The target is 7,8-dihydroneopterin aldolase from Legionellales.

Target sequence: MDTLHIKALNVSTKIGVYAWEQRINQQLLIDISIETDISACEDDLSKTIDYAALCETVTHFVEANSFQLIETVANEVAQLIQQQFKVAQITVAVSKPHAVKNAGTIQVIVRR

Starting nanobody, numbered sequentially along its chain: EVQLVESGGGLVQAGGSLRLSCVASGITIEDRFMAWYRQPPGNERDWVATIHKDSTFYADSVKGRFTVSRDNAKNTLYLQMNSLEPEDTATYYCWDFRSKIWGQGTLVTVSS

Predicted complex (target, then binder):
């Protein structure tokens, strides 16, 4: 089984448990991995995942909402993709750079 | 309390058109990430269309035939369905991802 990877999709949203975080936009990085069969696409977009539409949909969703926890972002993005693109197995990783002073990033990974 | 009420369904012959409405209360639909889904008899709920701000997205099976729109003054989401086919027979639901509320649905039956 082949894999479609979308790496480091950059989205801007209100994220965090503190009141000041809910007043500003912060960057999150989203990685999306979808198991698929690439050999069946026949160079035909209708027979494979439209990753441009997927990225645009996820970006619009995250930017239209506010969140306290990156766990919520990861879970809800996974739900959105499964529902709208009918994928069976998906991994979504959400990274919040600078969430902890002495960590480069904090990342939550959900597999559905 | 958030409520979504779908209407406009009915029996229509193949090739015909219907316009579905989803009246929202308890939320303002302006700029909201909202979608239409449908559940064919005996099957899972399938994504149909999504709208956020001025952006719209469609499942491949309905592209070019269905149009999602909204009227912010009436707080109402619409689905214009043209060139209907028997495969479009389903109960249609509107969905607000943020509140996680489904409406009760409106049945569309397309006869051959």
């Amino acid at each position: 089984m082949d894999t479609l990877h979308i790496k480091a999709l950059n989205v801007s949203t209100k994220i965090g448990v503190y009141a000041w975080e809910q007043r500003i936009n912060q960057q999150l990085l989203i990685d999306i991995s979808i198991e698929t069969d690439i050999s069946a696409c026949e160079d035909d977009l209708s027979k494979t995942i439209d990753y441009a539409a997927l990225c645009e949909t996820v970006t619009h969703f995250v930017e239209a909402n506010s969140f306290q926890l990156i766990e919520t972002v990861a879970n809800e993005v996974a739900q959105l993709i499964q529902q709208q693109f009918k994928v069976a197995q998906i991994t979504v990783a959400v990274s919040k750079p600078h969430a902890v002073k002495n960590a480069g990033t904090i990342q939550v990974i959900v597999r559905r | 309390e958030v409520q979504l009420v779908e209407s406009g369904g009915g029996l229509v012959q193949a090739g015909g058109s219907l316009r579905l409405s989803c009246v929202a209360s308890g939320i303002t639909i302006e700029d909201r990430f909202m979608a239409w889904y449908r559940q064919p008899p005996g099957n899972e709920r399938d994504w149909v269309a999504t709208i956020h701000k001025d952006s719209t997205f469609y499942a491949d099976s309905v592209k070019g035939r269905f149009t999602v729109s909204r009227d912010n003054a009436k707080n109402t989401l619409y689905l214009q369905m043209n060139s209907l086919e028997p495969e479009d027979t389903a109960t249609y639901y509107c969905w607000d991802f943020r509140s996680k509320i489904w409406g009760q649905g409106t049945l569309v039956t397309v006869s051959s």

Every structure and every change in binding here is a computer model's prediction rather than an observation.

## Mutant 1: F57L

We begin in the binder's CDR2, trading the ring of F57 for a smaller leucine. The model cannot reliably place the starting design, our first template, on the target, so we don't know what F57 touches. The mutation is expected to hurt. The mutant's placement is uncertain too, leaving no contacts to explain why, and we keep the template.

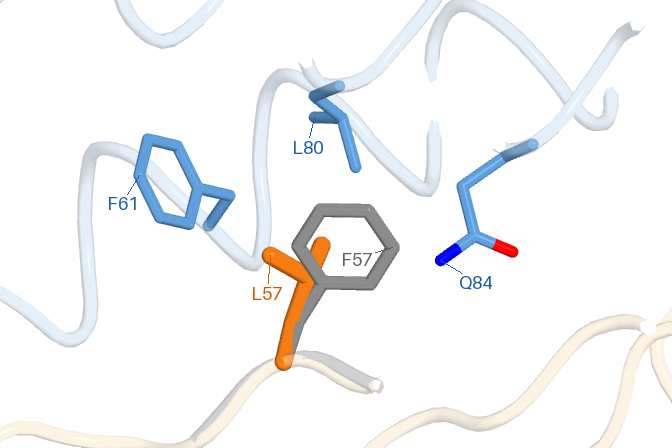
F57L near target F61, L80 and Q84, with the old binder laid onto the new pose, the old side chain gray, the new one orange and target residues blue. Here and below, any dashes link polar atoms that lie close in one sampled model; only those that persist from model to model count as bonds in the text.

## Mutant 2: H52Y/F97Y

Next, tyrosines replace H52 in CDR2 and F97 in CDR3, neither of which has known partners yet. This pair is also expected to hurt, so we drop it. With the binding position still unresolved, we can't say which mutation is responsible.

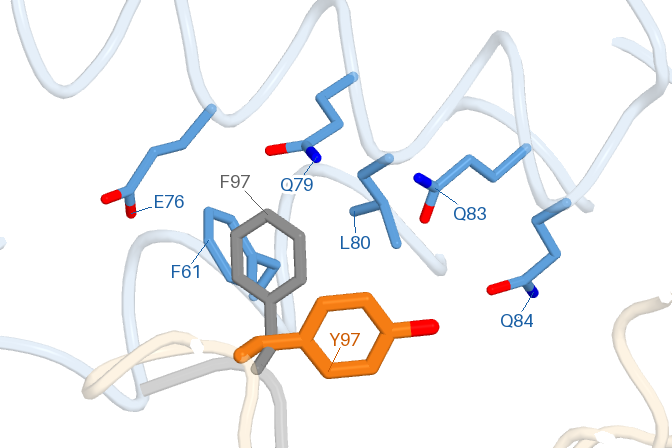
F97Y with target F61, E76, Q79, L80, Q83 and Q84.

## Mutant 3: M34L/R98T

Now M34 in CDR1 becomes leucine, and the long, positive R98 in CDR3 becomes threonine. Again, the old contacts are unknown. Together, these mutations are expected to help, and both enter the template.

We can now read an interface. The binder's T98 forms a hydrogen bond with N65 in a target loop, while its L34 makes no consistent contact. A short, polar side chain may suit that asparagine, or leucine may support CDR1 from within. This mutant doesn't separate the two.

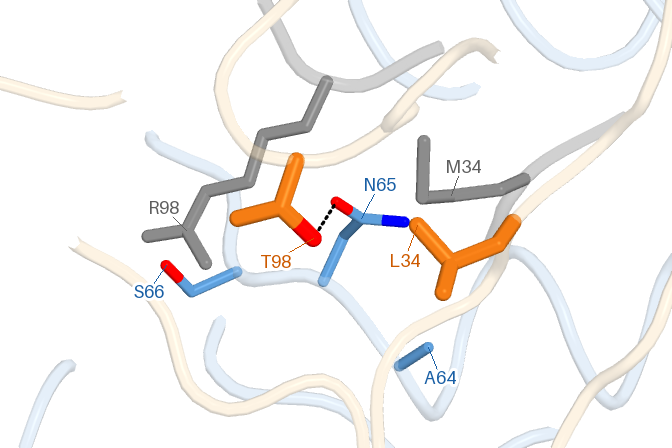
M34L/R98T with target A64, N65 and S66.

## Mutant 4: T50S/F97Y

The binder's T50, in CDR2, hydrogen-bonds to target Q84, and its F97 rests against target F61 and L80, both on helices. We take a methyl group off the first and add a hydroxyl to the second. The combination is expected to help a great deal, and becomes the template.

S50 keeps the bond to Q84. Y97 keeps the hydrophobic contacts and adds its own hydrogen bond to the same glutamine. That bond is a plausible reason for the gain, though the smaller serine could contribute too.

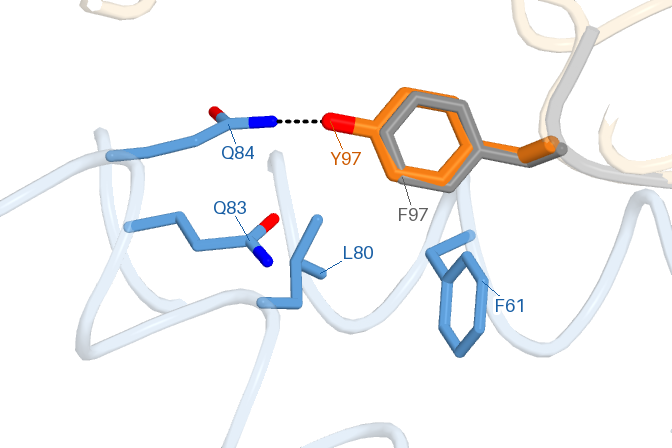
F97Y beside target F61, L80, Q83 and Q84.

## Mutant 5: H52Y

Here is H52Y on its own. In the template, the binder's histidine hydrogen-bonds to target H60 and lies against both H60 and A64. Tyrosine is expected to hurt badly, and H52 stays. The new ring touches both target residues, but the hydrogen bond is gone, which suggests that contact alone can't replace a well-placed histidine.

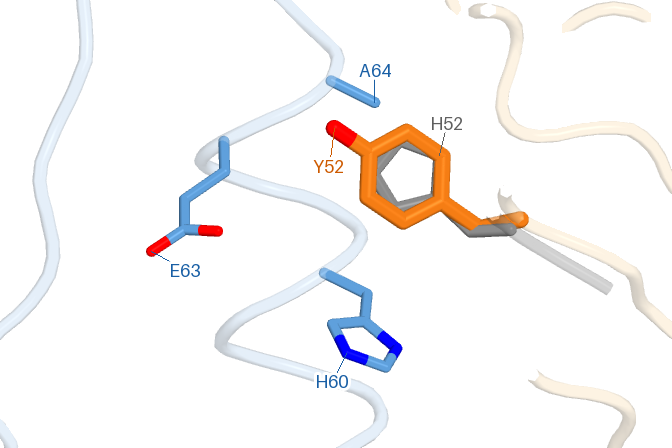
H52Y facing target H60, E63 and A64.

## Mutant 6: S55L

Further along CDR2, the binder's S55 also touches target H60 and hydrogen-bonds to it. What does leucine do here? It is expected to hurt substantially, so we keep serine. L55 still meets H60, but its side chain can't form a hydrogen bond. The lost hydroxyl, the added bulk or both could be the cause.

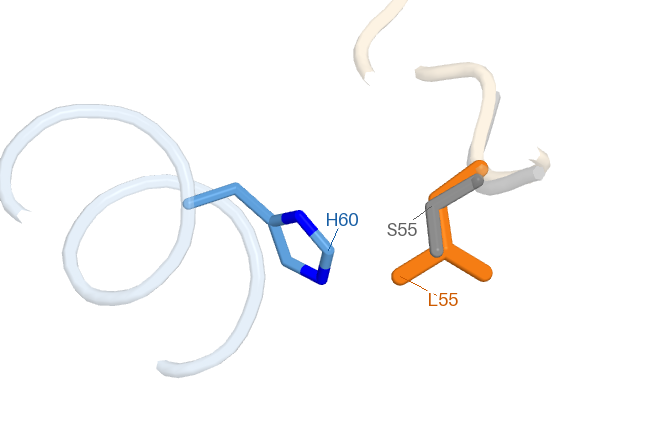
S55L next to target H60.

## Mutant 7: H52K

We return to the binder's H52, with its bond to target H60 and its contact with A64, and try a flexible, positive lysine. This is expected to hurt severely, and the template stands. The model no longer settles on a binding position. Lysine can donate hydrogen bonds, so perhaps the site depends on histidine's shape as well as its polarity.

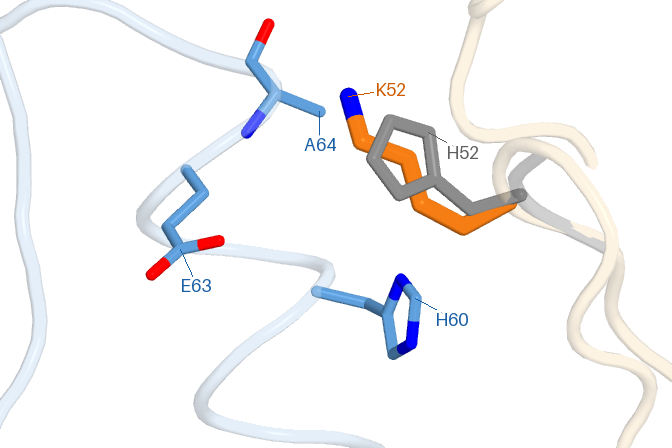
H52K laid onto the template's pose, near target H60, E63 and A64.

## Mutant 8: H52F/Y97F

Phenylalanine now replaces both the binder's H52, bonded to target H60, and its Y97, bonded to target Q84 and lying against F61 and L80. The pair is expected to hurt greatly, and we discard it. There is no dependable structure to inspect. Both side chains lose their polar groups, but given the earlier mutants, the loss of H52 might be enough by itself.

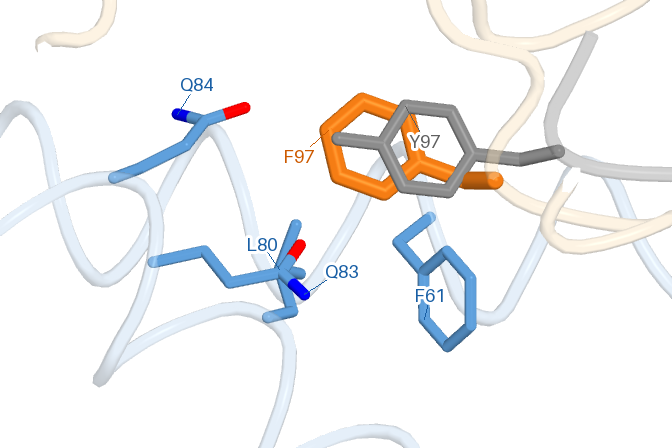
Y97F with target F61, L80, Q83 and Q84.

## Mutant 9: S50T/Y97D

The binder's S50 and Y97 each hydrogen-bond to target Q84. We return the first to threonine and turn the second into aspartate. This mutant is expected to hurt considerably and goes no further. Its placement is unclear. A negative charge beside the target's hydrophobic F61 and L80 could be costly, although we can't rule out an effect of S50T.

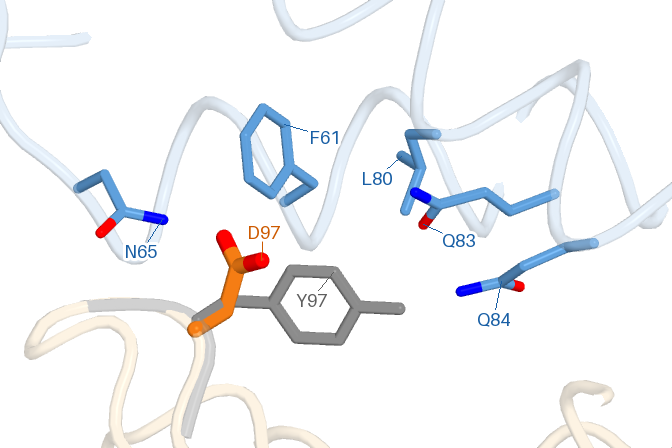
Y97D laid onto the template's pose, near target F61, N65, L80, Q83 and Q84.

## Mutant 10: Y97G

Now we remove the binder's Y97 side chain altogether, including the ring against target F61 and L80 and the hydroxyl that can bond to Q84. Glycine is expected to help, and we carry it forward.

G97 only grazes target F61 and N65, so look at the rest of the interface. The binder's F33 gains contact with target T57, its Y37 gains contact with target Q83, and its E44 forms a salt bridge with target K86. Meanwhile, binder S50 loses its bond to target Q84, and binder F57 loses contact with target T57. Removing the ring, or freeing the CDR3 backbone, may let the nanobody shift and engage its framework more fully. A side chain can make sensible contacts and still be worth losing.

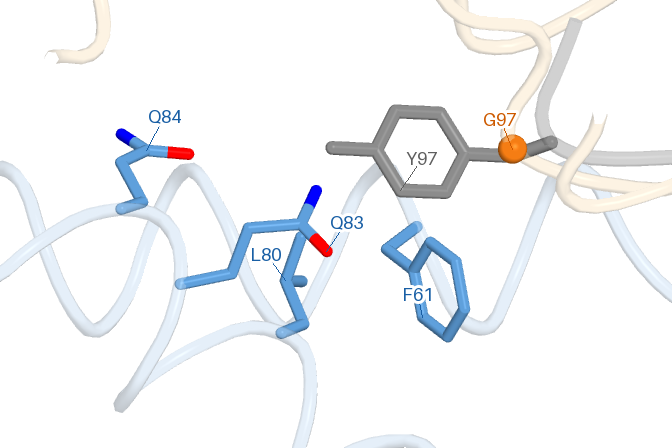
Y97G beside target F61, L80, Q83 and Q84.

## Mutant 11: F33W/S55V

In this template, F33 in CDR1 sits against target T57, H60 and F61, while binder S55 now only brushes H60. We change them to tryptophan and valine. These mutations are expected to hurt a lot, and neither is kept.

W33 holds the old contacts and reaches target L80, and V55 presses against H60. Binder W47 and S50 gain hydrogen bonds to target Q84, and binder F57 regains target T57. But target K86 loses both its salt bridge to binder E44 and its backbone hydrogen bond with binder R45, and binder W95 leaves L80. Those losses may outweigh the added contacts.

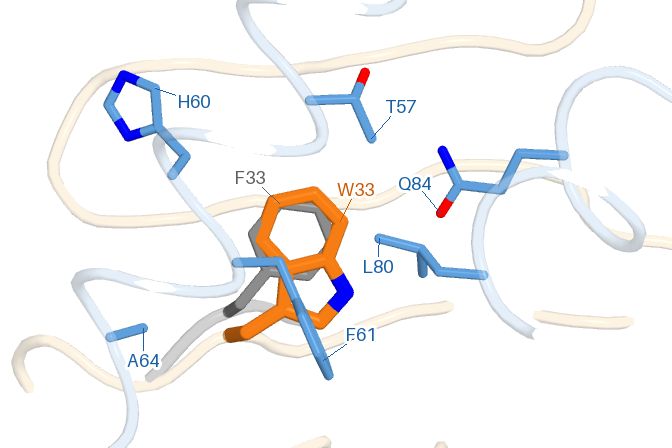
F33W among target T57, H60, F61, A64, L80 and Q84.

## Mutant 12: S55R/F57Y

Both mutations lie in CDR2, where S55 skims target H60 and F57 lies against target E56 and H60. Arginine and tyrosine together are expected to hurt markedly, leaving the template unchanged.

R55 makes contact with H60, but Y57 only grazes target E56, T57 and H60. Binder E44 and R45 again lose their bonds to target K86, and binder W95 loses target Q83. A bulkier CDR2 may tilt the nanobody enough to disturb distant contacts.

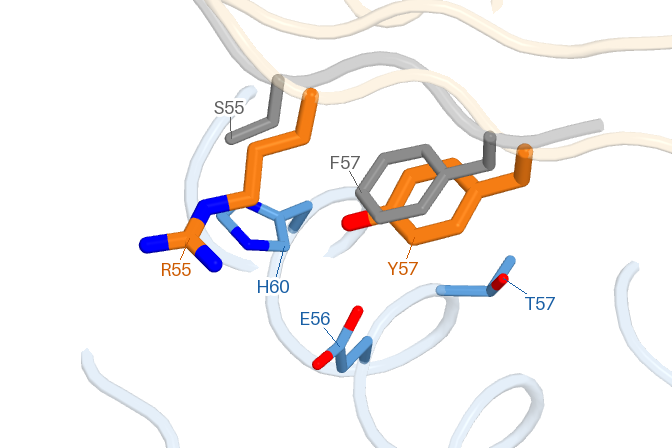
S55R/F57Y along target E56, T57 and H60.

## Mutant 13: R32L/K100R

R32 in CDR1 makes only glancing contact with target A64. K100 in CDR3 lies against target F61 and E76, forming a salt bridge with the glutamate. Swapping in leucine and arginine is expected to hurt sharply, so we keep the originals.

The model can't place this mutant with confidence. Arginine preserves the charge at position 100 but may fit less well, or R32 may matter more than its contacts suggest.

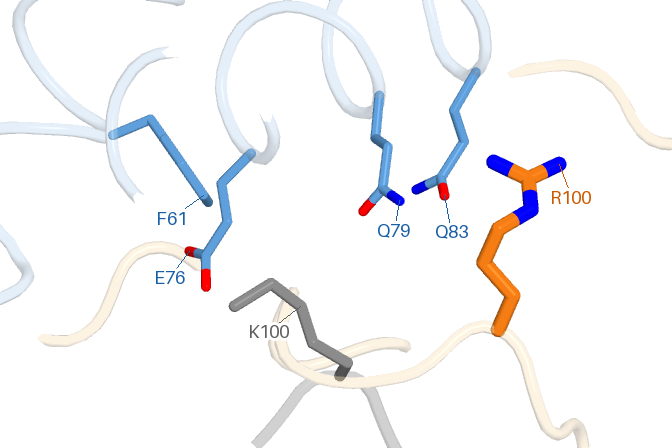
K100R laid onto the template's pose, near target F61, E76, Q79 and Q83.

## Mutant 14: F33L

The binder's F33 ring spans target T57, H60 and F61, and here we change it alone, to leucine. The mutation is expected to hurt heavily, and F33 remains. No reliable binding position emerges. Leucine is still hydrophobic, so the broad, flat shape of phenylalanine probably matters against this helix.

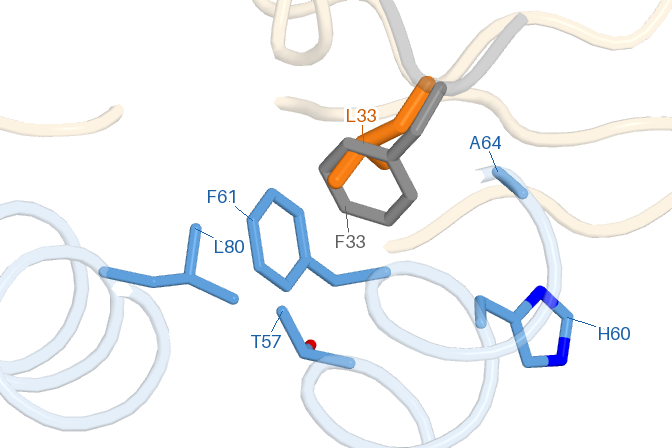
F33L with target T57, H60, F61, A64 and L80.

## Mutant 15: S50R/H52S

The binder's S50 now just brushes target Q84, while its H52 bonds to target H60 and nestles against H60, E63 and A64. We enlarge the first to arginine and shrink the second to serine. This is expected to hurt a great deal, and we set it aside.

R50 hydrogen-bonds to target T57, but S52 keeps only an unbonded contact with H60. Binder F33 reaches target L80, binder F57 trades target H60 for A53, and the framework's bonds to target K86 disappear. The new contacts apparently don't make up for the losses.

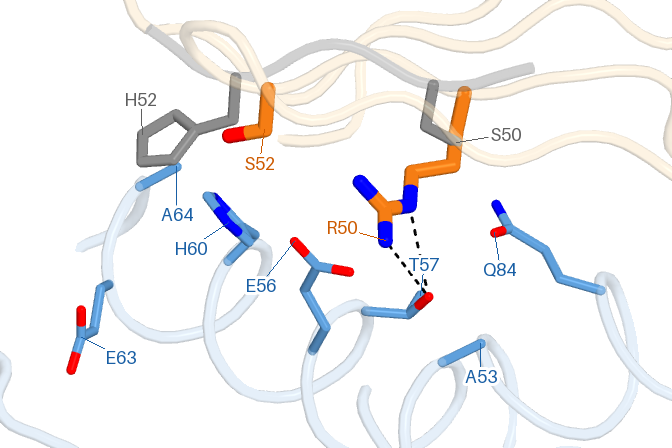
S50R/H52S with target A53, E56, T57, H60, E63, A64 and Q84.

## Mutant 16: F57L/W95M

Leucine replaces the binder's F57, which meets target E56 and H60, and methionine replaces W95 in CDR3, which meets target L80 and Q83. The pair is expected to hurt severely and isn't adopted. The mutant's contacts can't be assigned reliably. Smaller side chains may cover these helices less well than the rings do, but we can't apportion the loss.

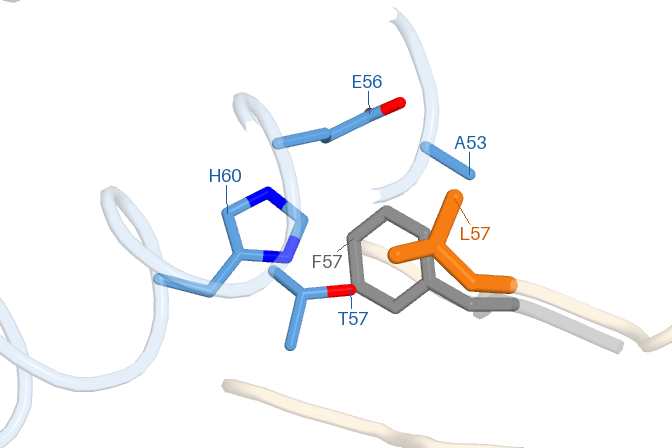
F57L near target A53, E56, T57 and H60.

## Mutant 17: S55P/G97D

The binder's S55 lightly touches target H60, and its G97 lightly touches target F61 and N65. What about proline and aspartate? They are expected to hurt badly, and the template holds. With the binding position uncertain, we can only speculate. Proline may distort CDR2, while aspartate restricts CDR3 and again brings charge toward a hydrophobic patch.

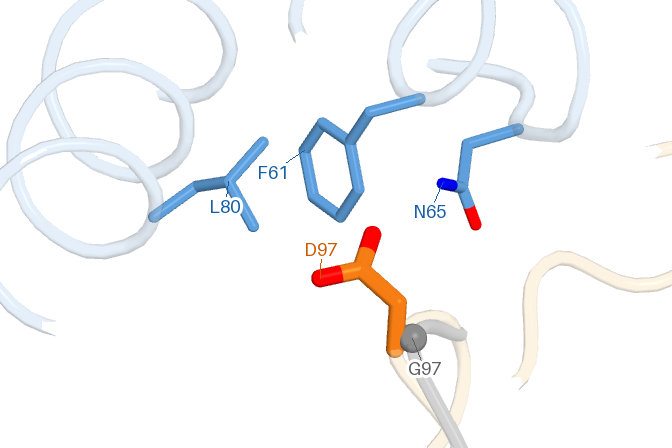
G97D laid onto the template's pose, near target F61, N65 and L80.

## Mutant 18: D31V/H52N

D31 in CDR1, which grazes target A64, becomes valine. The binder's H52, bonded to target H60 and touching E63 and A64, becomes asparagine. Together they are expected to hurt greatly, and we keep neither.

V31 stays in marginal contact with A64. N52 touches target H60 and hydrogen-bonds to both its side chain and its backbone, but loses E63 and A64. Hydrogen bonding without the ring may be insufficient, though D31V could share the blame.

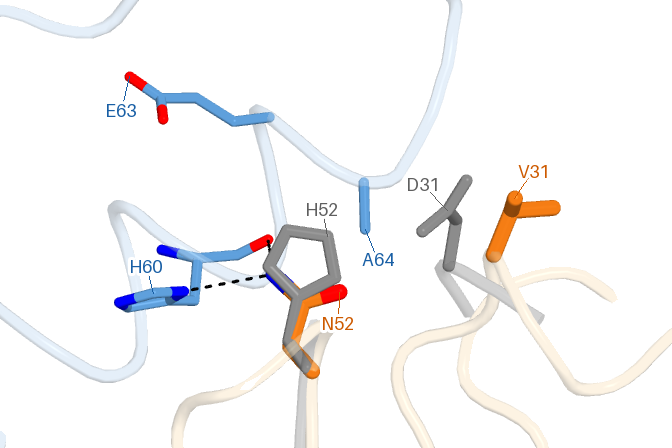
D31V/H52N beside target H60, E63 and A64.

## What the target wants from a binder

The best design overall is mutant 10, which differs from the start by M34L/T50S/F97G/R98T. It has a confidently modelled interface and is predicted to bind far better than the starting nanobody.

Final sequence: EVQLVESGGGLVQAGGSLRLSCVASGITIEDRFLAWYRQPPGNERDWVASIHKDSTFYADSVKGRFTVSRDNAKNTLYLQMNSLEPEDTATYYCWDGTSKIWGQGTLVTVSS

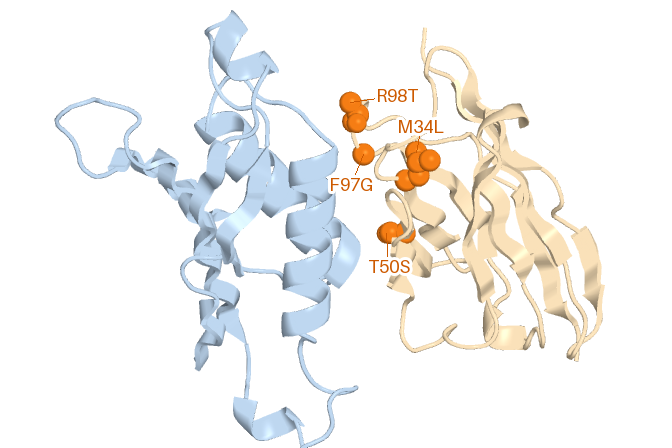
The whole final complex, with the target pale blue, the binder pale orange and the side chains that differ from the start as orange spheres.

Along the target helix running through E56 to A64, the predictions favor rings on the binder: phenylalanine at 33 and 57, and histidine at 52, which combines close contact with a hydrogen bond to target H60. Nearby, they favor small serines at 50 and 55, though position 50 is never changed alone.

In CDR3, the favored design has a large aromatic W95 against target L80 and Q83, glycine at 97, a short, polar T98 for target N65, and a positive K100 for target E76. Of these, only the glycine is supported by a single mutation. The binder's framework carries the rest, with Y37 and W102 on target Q83, W47 on target Q84, and E44 and R45 bonded to target K86. Those roles come from the modelled structure alone.

The predictions argue against replacing the binder's H52, resizing its F33, adding bulk at 55 or putting aspartate at 97. They also favor checking the whole interface after each mutation, because mutants that gain local contacts while losing the bonds to target K86 are consistently expected to hurt.